Side-chain replacements in a nanobody against a DUF465 domain-containing protein

A glutamate on a helix of the target, a DUF465 domain-containing protein, stood out at the binding site because it was hydrogen-bonded to the backbone of the starting nanobody's CDR3 loop. Around it lay a mixture of leucines and polar or charged residues. All structures and binding outcomes described here came from prediction, and none was measured.

Target sequence: MQTAKYTELPNVTQHLSIQQLEQEHSLYDRRLDTLRSKLFLTEPEKLEEIRLKKLKLSLKDEMERLRRMEASDSQH

Starting nanobody sequence: QLQLVESGGGLVQAGGSMRLSCAASRNLSMFEVGWHRQAPGKQRELVAKIRLDVTDYADSVKGRFTISRDNTKNTVYLQMNSLKVEDTAVYYCAATLILLKTSYWGQGTQVTVSS

Predicted structure:
Amino acid sequence: MQTAKYTELPNVTQHLSIQQLEQEHSLYDRRLDTLRSKLFLTEPEKLEEIRLKKLKLSLKDEMERLRRMEASDSQH
Amino acid sequence: QLQLVESGGGLVQAGGSMRLSCAASRNLSMFEVGWHRQAPGKQRELVAKIRLDVTDYADSVKGRFTISRDNTKNTVYLQMNSLKVEDTAVYYCAATLILLKTSYWGQGTQVTVSS
């Protein structure tokens, strides 16, 4: 594991947006499409596919949660 | 609107143990979560990271530190055993979106190991 240099302020609060989660989810889709285009997967690739599916599901669940919260606030 | 709050730091004798907590305001399961540390006059370094159930450690802490996650509490822990004076640092929790590489940081907690 390499040591990384950090020179920026570590205490900056940043917003996590639905758009960022959608971008991340889209990148997972592309990665999964690459694996699924192969005729055969190695054992490490099978594990990667399983892990990517789990991460993608977690992203989708959080996006849906945030969308419901925002929709609830704006329906009146 | 992701907030990370570290706690559990303080003063401990060399050879002792300490457990740090990183509590999040949101689910962390889609993030790679890492503990980083920065000693006075040194560059910040990654200490341990966890992605799903896969963990990785800096060589300097392997066998002494353990990262773990409690998804029911949105919390990631760092168990630090056999502490050495050189482990003295401010410890930061960071959550990183794995492909976008966007990172969200806590404020840090001081760990001081006395001889």
């Amino acid at each position: 594991m390499q040591t990384a240099k950090y020179t920026e302020l570590p205490n900056v609060t940043q917003h996590l947006s639905i758009q960022q989660l959608e971008q991340e989810h889209s990148l997972y889709d592309r990665r999964l499409d690459t694996l699924r285009s192969k005729l055969f997967l190695t054992e490490p690739e099978k594990l990667e596919e399983i892990r990517l599916k789990k991460l993608k599901l977690s992203l989708k669940d959080e996006m849906e949660r945030l969308r419901r919260m925002e929709a609830s606030d704006s329906q009146h | 609107q992701l907030q990370l709050v570290e706690s559990g730091g303080g003063l401990v004798q060399a050879g002792g143990s300490m457990r740090l907590s990183c509590a999040a305001s949101r689910n962390l399961s889609m993030f790679e979560v890492g503990w980083h540390r920065q000693a006075p006059g040194k560059q910040r370094e990654l200490v341990a990271k966890i992605r799903l159930d896969v963990t990785d450690y800096a060589d300097s802490v392997k066998g002494r530190f353990t990262i773990s996650r409690d998804n029911t509490k949105n919390t990631v822990y760092l168990q630090m055993n056999s502490l050495k004076v050189e482990d003295t640092a401010v410890y930061y929790c960071a959550a990183t979106l794995i492909l976008l590489k966007t990172s969200y940081w806590g404020q840090g907690t001081q760990v001081t190991v006395s001889s």

Residues were numbered sequentially along each chain, without an antibody numbering scheme. Every replacement was in the binder, and each design was built from and compared with the best design so far.

1. The CDR3 replacements I98P and L99M together left predicted affinity about the same and were not kept. I98 had made a backbone hydrogen bond to target E24 and rested against target L55, whereas proline, which lacks a backbone NH, only grazed target E24 and Y28. M99 preserved leucine's backbone bond to E24 and its contacts with target E24, L27 and Y28. The contacts did not explain why the loss at position 98 was tolerated.

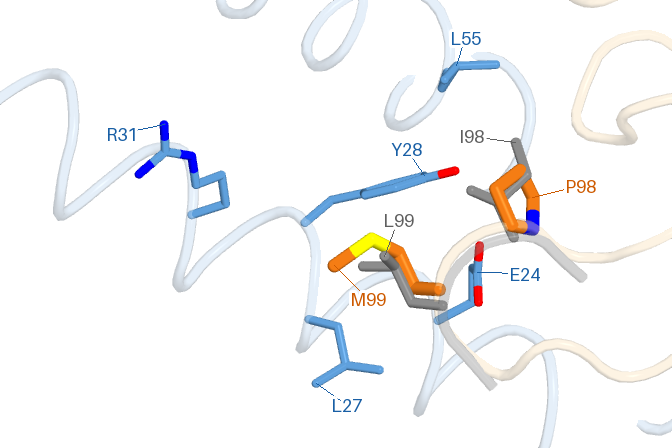
I98P and L99M near target E24, L27, Y28 and L55, with old side chains in gray, new ones in orange and target residues in blue. These views use one predicted model apiece and draw its polar contacts as dashes; only those that persist from model to model count as bonds in the text.

2. With V54E in CDR2, the design was predicted to bind better. Valine had simply lain against target R51, while glutamate kept that contact and added a salt bridge. Pairing the arginine with an opposite charge probably accounted for the gain, and E54 was carried forward.

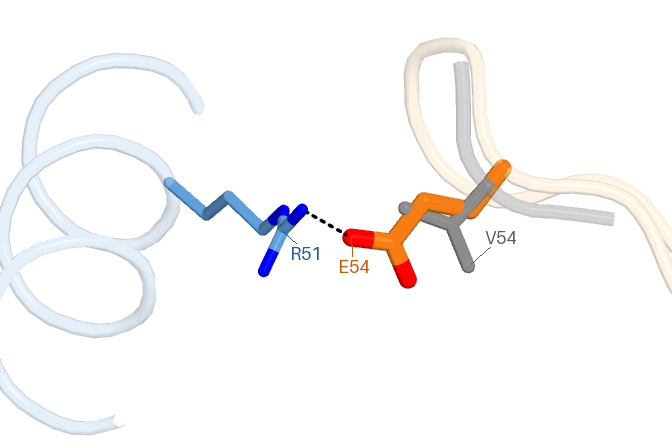
V54E beside target R51.

3. Predicted affinity fell sharply with L52K in CDR2, so leucine stayed. It had contacted target R51 and L55, but the lysine design could not be placed reliably on the target. A positive charge may have been poorly suited to a spot between an arginine and a leucine, although no modelled contacts were available to confirm this.

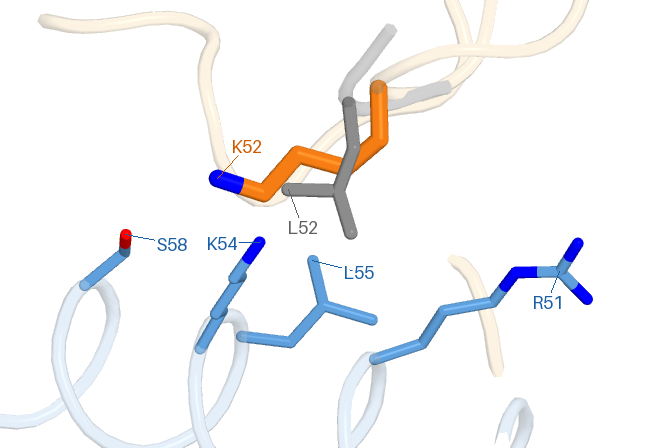
L52K with target R51, K54, L55 and S58.

4. The CDR1 replacement R26K was predicted to bind worse and was dropped. Arginine had formed a salt bridge with target E62 and touched target L66, whereas lysine only brushed target L16. Keeping the positive charge was apparently not enough, perhaps because lysine lacks arginine's reach and broad, flat tip.

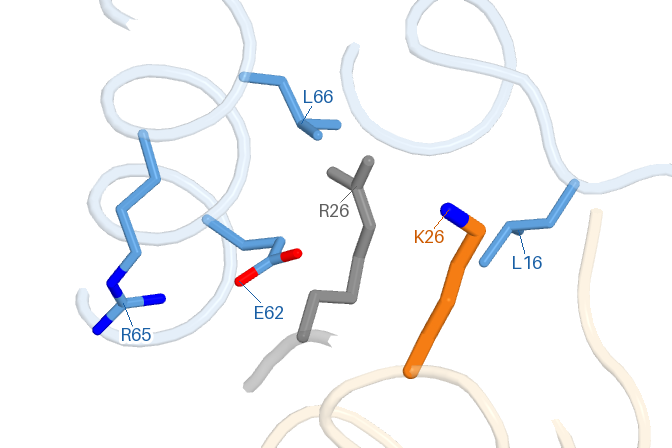
R26K among target L16, E62, R65 and L66.

5. Predicted affinity rose when M30F in CDR1 was combined with L99M in CDR3, and both were carried forward. F30 retained methionine's contacts with target S58, L59 and E62 and also reached target L21. M99 kept the backbone bond to target E24 and the contacts with L27 and Y28, while adding packing against target E24 and R31. Binder Y104 also gained a hydrogen bond to the backbone of target H15. Fuller packing was a plausible cause, but neither replacement could be credited alone.

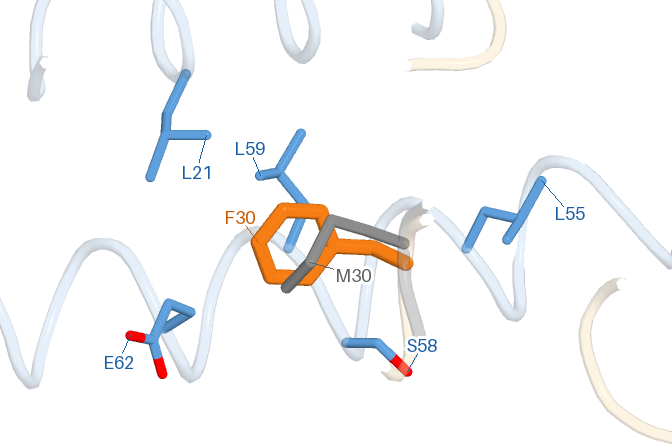
M30F with target L21, S58, L59 and E62.

6. A design carrying S29T in CDR1 and L100I in CDR3 was predicted to bind far worse and was discarded. Threonine sat more closely against target S58 than serine had. Isoleucine kept the backbone bond to target E24 and contact with Q20 and Q23, but lost leucine's packing against target E24 and L27. Binder L52 also lost contact with target K54, and binder Y104 its bond to target H15. Both new side chains branch close to the backbone, and either could have disturbed the fit.

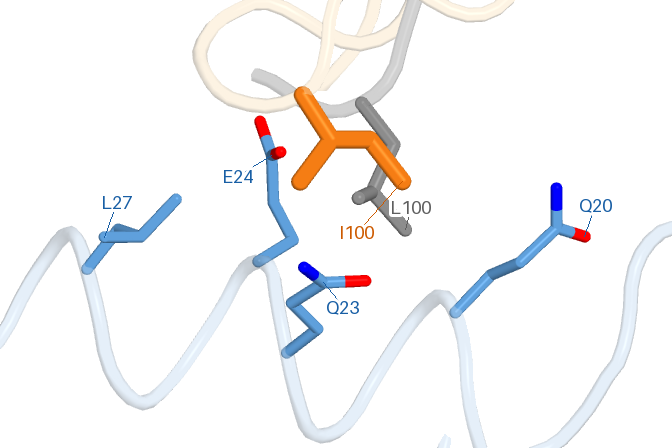
L100I alongside target Q20, Q23, E24 and L27.

7. F30L caused a large fall in predicted affinity and was not kept. Phenylalanine had spanned target L21, S58, L59 and E62, while the leucine design yielded no dependable model of the complex. Hydrophobic character alone therefore seemed insufficient at this position.

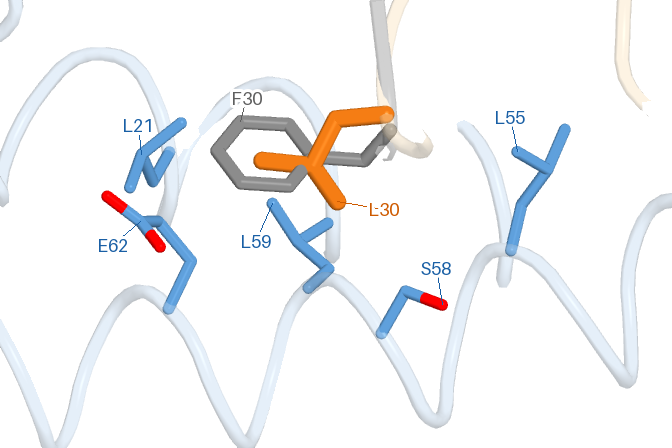
F30L near target L21, S58, L59 and E62.

8. The R26I design was predicted to bind better and became the best design so far. By this stage arginine contacted target L66 without its earlier salt bridge, and isoleucine lay against target E62 instead. Removing a positive charge near target R65 may have helped. The contacts offered no clear explanation, since binder F31 lost its contact with target L16 and binder Y104 its bond to target H15.

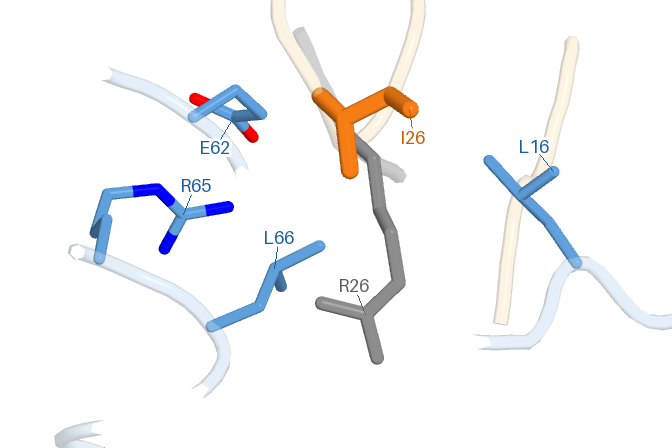
R26I with target L16, E62, R65 and L66.

9. With F30V, predicted affinity fell, and phenylalanine was retained. Valine still touched target S58 and L59, but lost the contacts with target L21 and E62 and a backbone hydrogen bond to target Y28. Binder N27 also came away from target E62. Valine was probably too small to cover the surface that the ring had occupied.

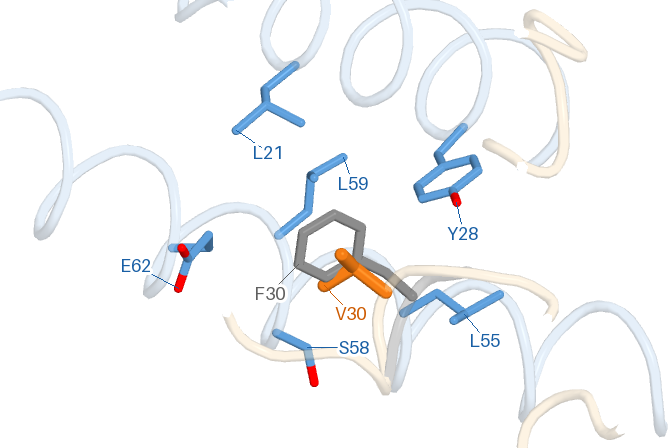
F30V among target L21, Y28, S58, L59 and E62.

10. R51L, in the binder's CDR2, raised predicted affinity and was carried forward. The binder's arginine had made no lasting contact with the target, whereas leucine settled against the target's own R51 and L55. The replacement likely helped by adding nonpolar contact and removing a positive charge from the vicinity of a target arginine.

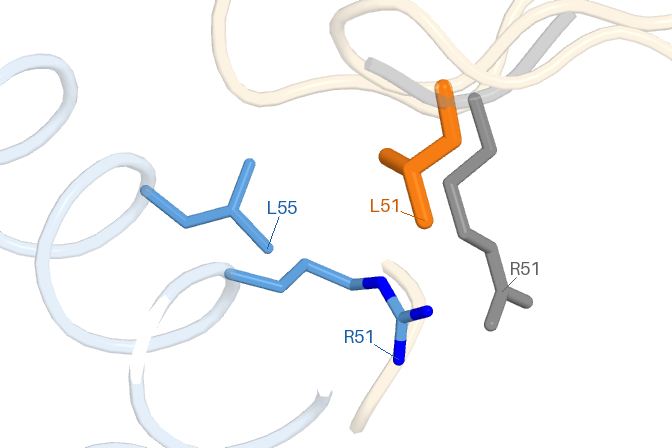
Binder replacement R51L beside target R51 and L55.

11. The F30R design was predicted to bind far worse and was set aside. Arginine kept contact with target L59 but left L21, S58 and E62, forming a salt bridge with target E24. Binder I98 and M99 lost their backbone bonds to that glutamate, and binder L2 lost contact with target L16. The new salt bridge appeared to compete with CDR3 for E24, showing how an attractive charge pair can cost more than it adds.

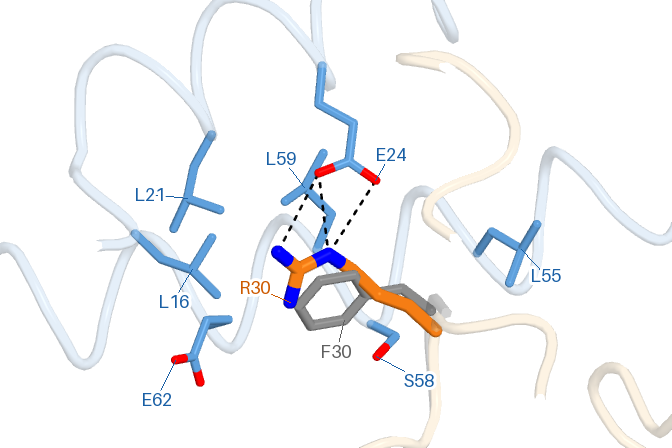
F30R with target L21, E24, S58, L59 and E62.

12. Together, S29Q and F30H lowered predicted affinity, and neither was kept. Glutamine touched target S58 without serine's hydrogen bond to it. Histidine remained against target L59 and E62 but lost L21 and S58. A poorer fit of this smaller, more polar ring would agree with the other replacements of F30, though its effect was not separated from that of S29Q.

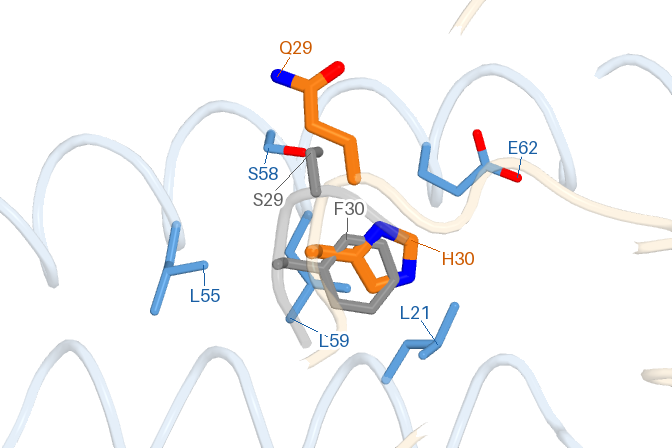
S29Q and F30H near target L21, S58, L59 and E62.

13. S103T in CDR3 made no appreciable difference to predicted affinity and was not adopted. Serine and threonine each made only glancing contact with target Q14, so the extra methyl group presumably had little to act on. Binder N27 gained a backbone hydrogen bond to target E62 without evident benefit.

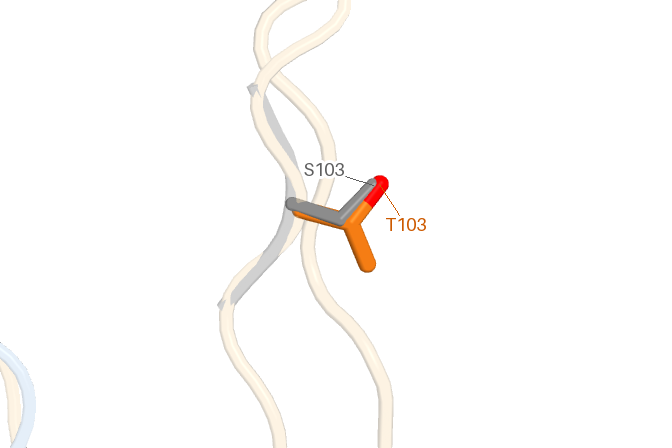
The binder replacement S103T.

14. The design with L100G was predicted to bind worse, and leucine remained. Glycine preserved the backbone bond to target E24 but gave up the side-chain contacts with target Q20, Q23, E24 and L27. Binder M99 also stopped packing against E24. The result suggested that the backbone bond needed support from a side chain lying along the helix, and glycine may also have loosened the loop.

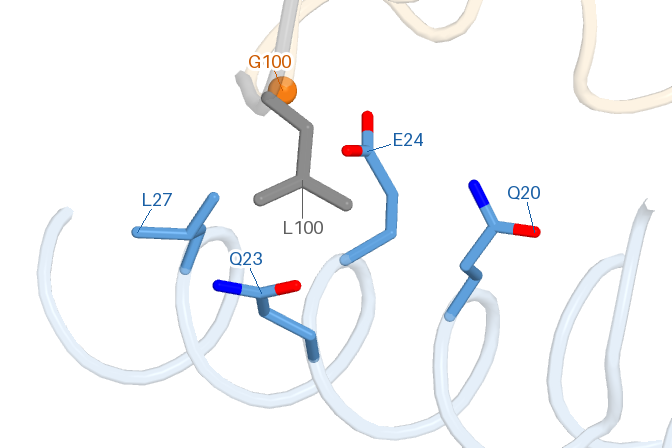
L100G alongside target Q20, Q23, E24 and L27.

15. Predicted affinity held roughly steady with Y104L in CDR3, which was not carried forward. Leucine maintained tyrosine's contacts with target Q14 and L16 but could not form its hydrogen bond to target Q20. Neither that bond nor the aromatic ring seemed essential here.

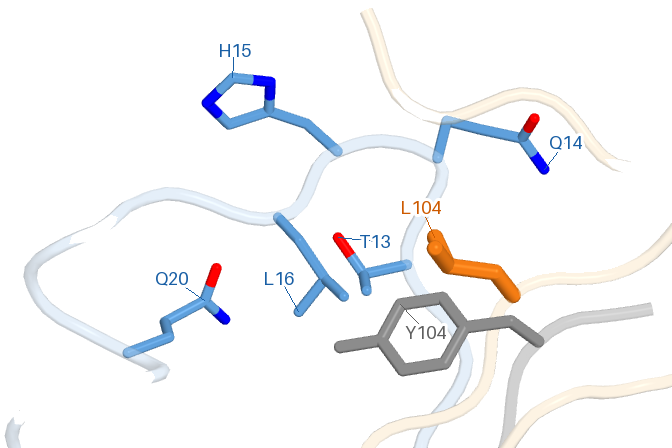
Y104L with target Q14, H15, L16 and Q20.

16. The I26M design was predicted to bind about as well as the best design so far, and isoleucine stayed. I26 now only skimmed target L16, E62, R65 and L66, while methionine made fuller contact with L16 and E62. Either uncharged, hydrophobic side chain appeared adequate, with little to gain from closer packing.

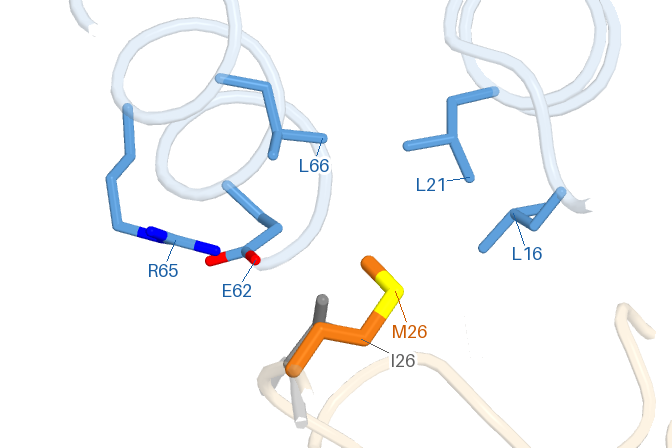
I26M among target L16, E62, R65 and L66.

17. N27T in CDR1 left predicted affinity essentially unchanged and was not kept. Threonine rested against target E62 as asparagine had, so one small polar residue could apparently stand in for the other.

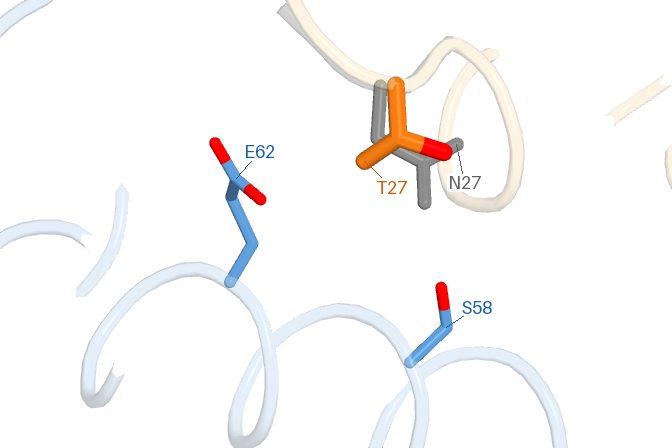
N27T near target S58 and E62.

18. With S29Y, the design was predicted to bind about equally well, and serine was retained. Tyrosine exchanged the hydrogen bond to target S58 for packing against the same residue. Tolerance of so large a side chain suggested that bulk at position 29 did not by itself explain designs 6 and 12.

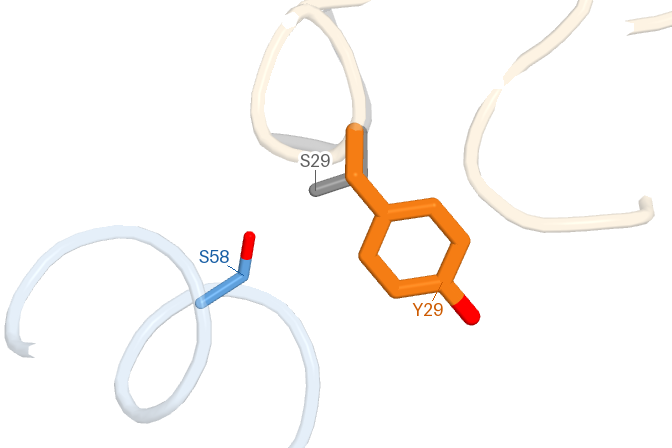
S29Y beside target S58.

19. Little changed in predicted affinity with N27K, and asparagine stayed. Lysine kept the contact with target E62 and added a backbone hydrogen bond to it, but formed no salt bridge despite the opposite charges. As with threonine, the identity of this side chain seemed to matter little.

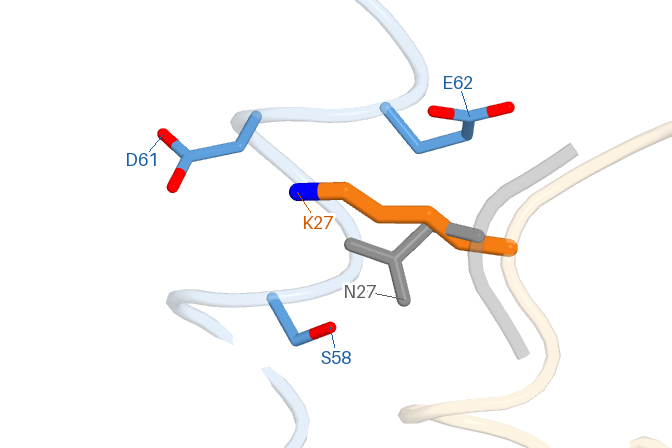
N27K with target S58, D61 and E62.

The best design overall was design 10, which carried R26I, M30F, R51L, E54 in place of valine, and L99M. It was predicted to bind far better than the starting nanobody, and its interface was modelled with confidence.

Final nanobody sequence: QLQLVESGGGLVQAGGSMRLSCAASINLSFFEVGWHRQAPGKQRELVAKILLDETDYADSVKGRFTISRDNTKNTVYLQMNSLKVEDTAVYYCAATLIMLKTSYWGQGTQVTVSS

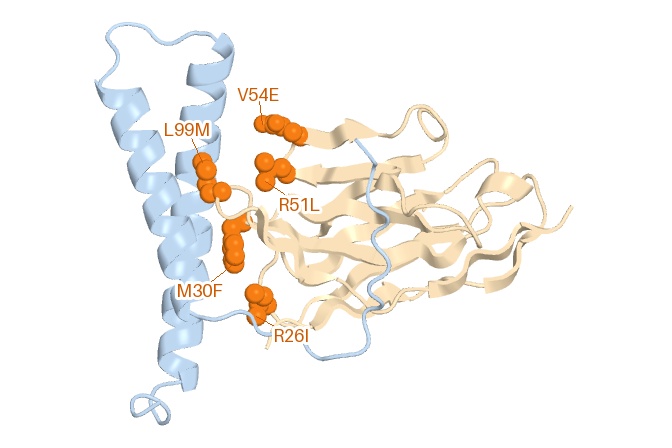
The final complex, with the target in pale blue, the binder in pale orange and side chains that differ from the start as orange spheres.

Against this target, the predictions favored a CDR3 whose backbone at positions 98 to 100 bonded to target E24, with hydrophobic side chains such as M99 and L100 lying along the surrounding helix. In CDR1 they favored phenylalanine at position 30, reaching from target L21 to S58, L59 and E62, and an uncharged isoleucine or methionine at position 26. In CDR2 they favored leucines at positions 51 and 52 against target R51 and L55, with glutamate at position 54 pairing with that arginine. Binder positions 27, 29, 103 and 104 tolerated the single replacements tried.

The predictions argued against positive charge at binder positions 26, 30, 51 and 52, particularly an arginine able to compete with CDR3 for target E24. They also disfavored smaller substitutes for F30, removal of the L100 side chain, and the combination of S29T with L100I.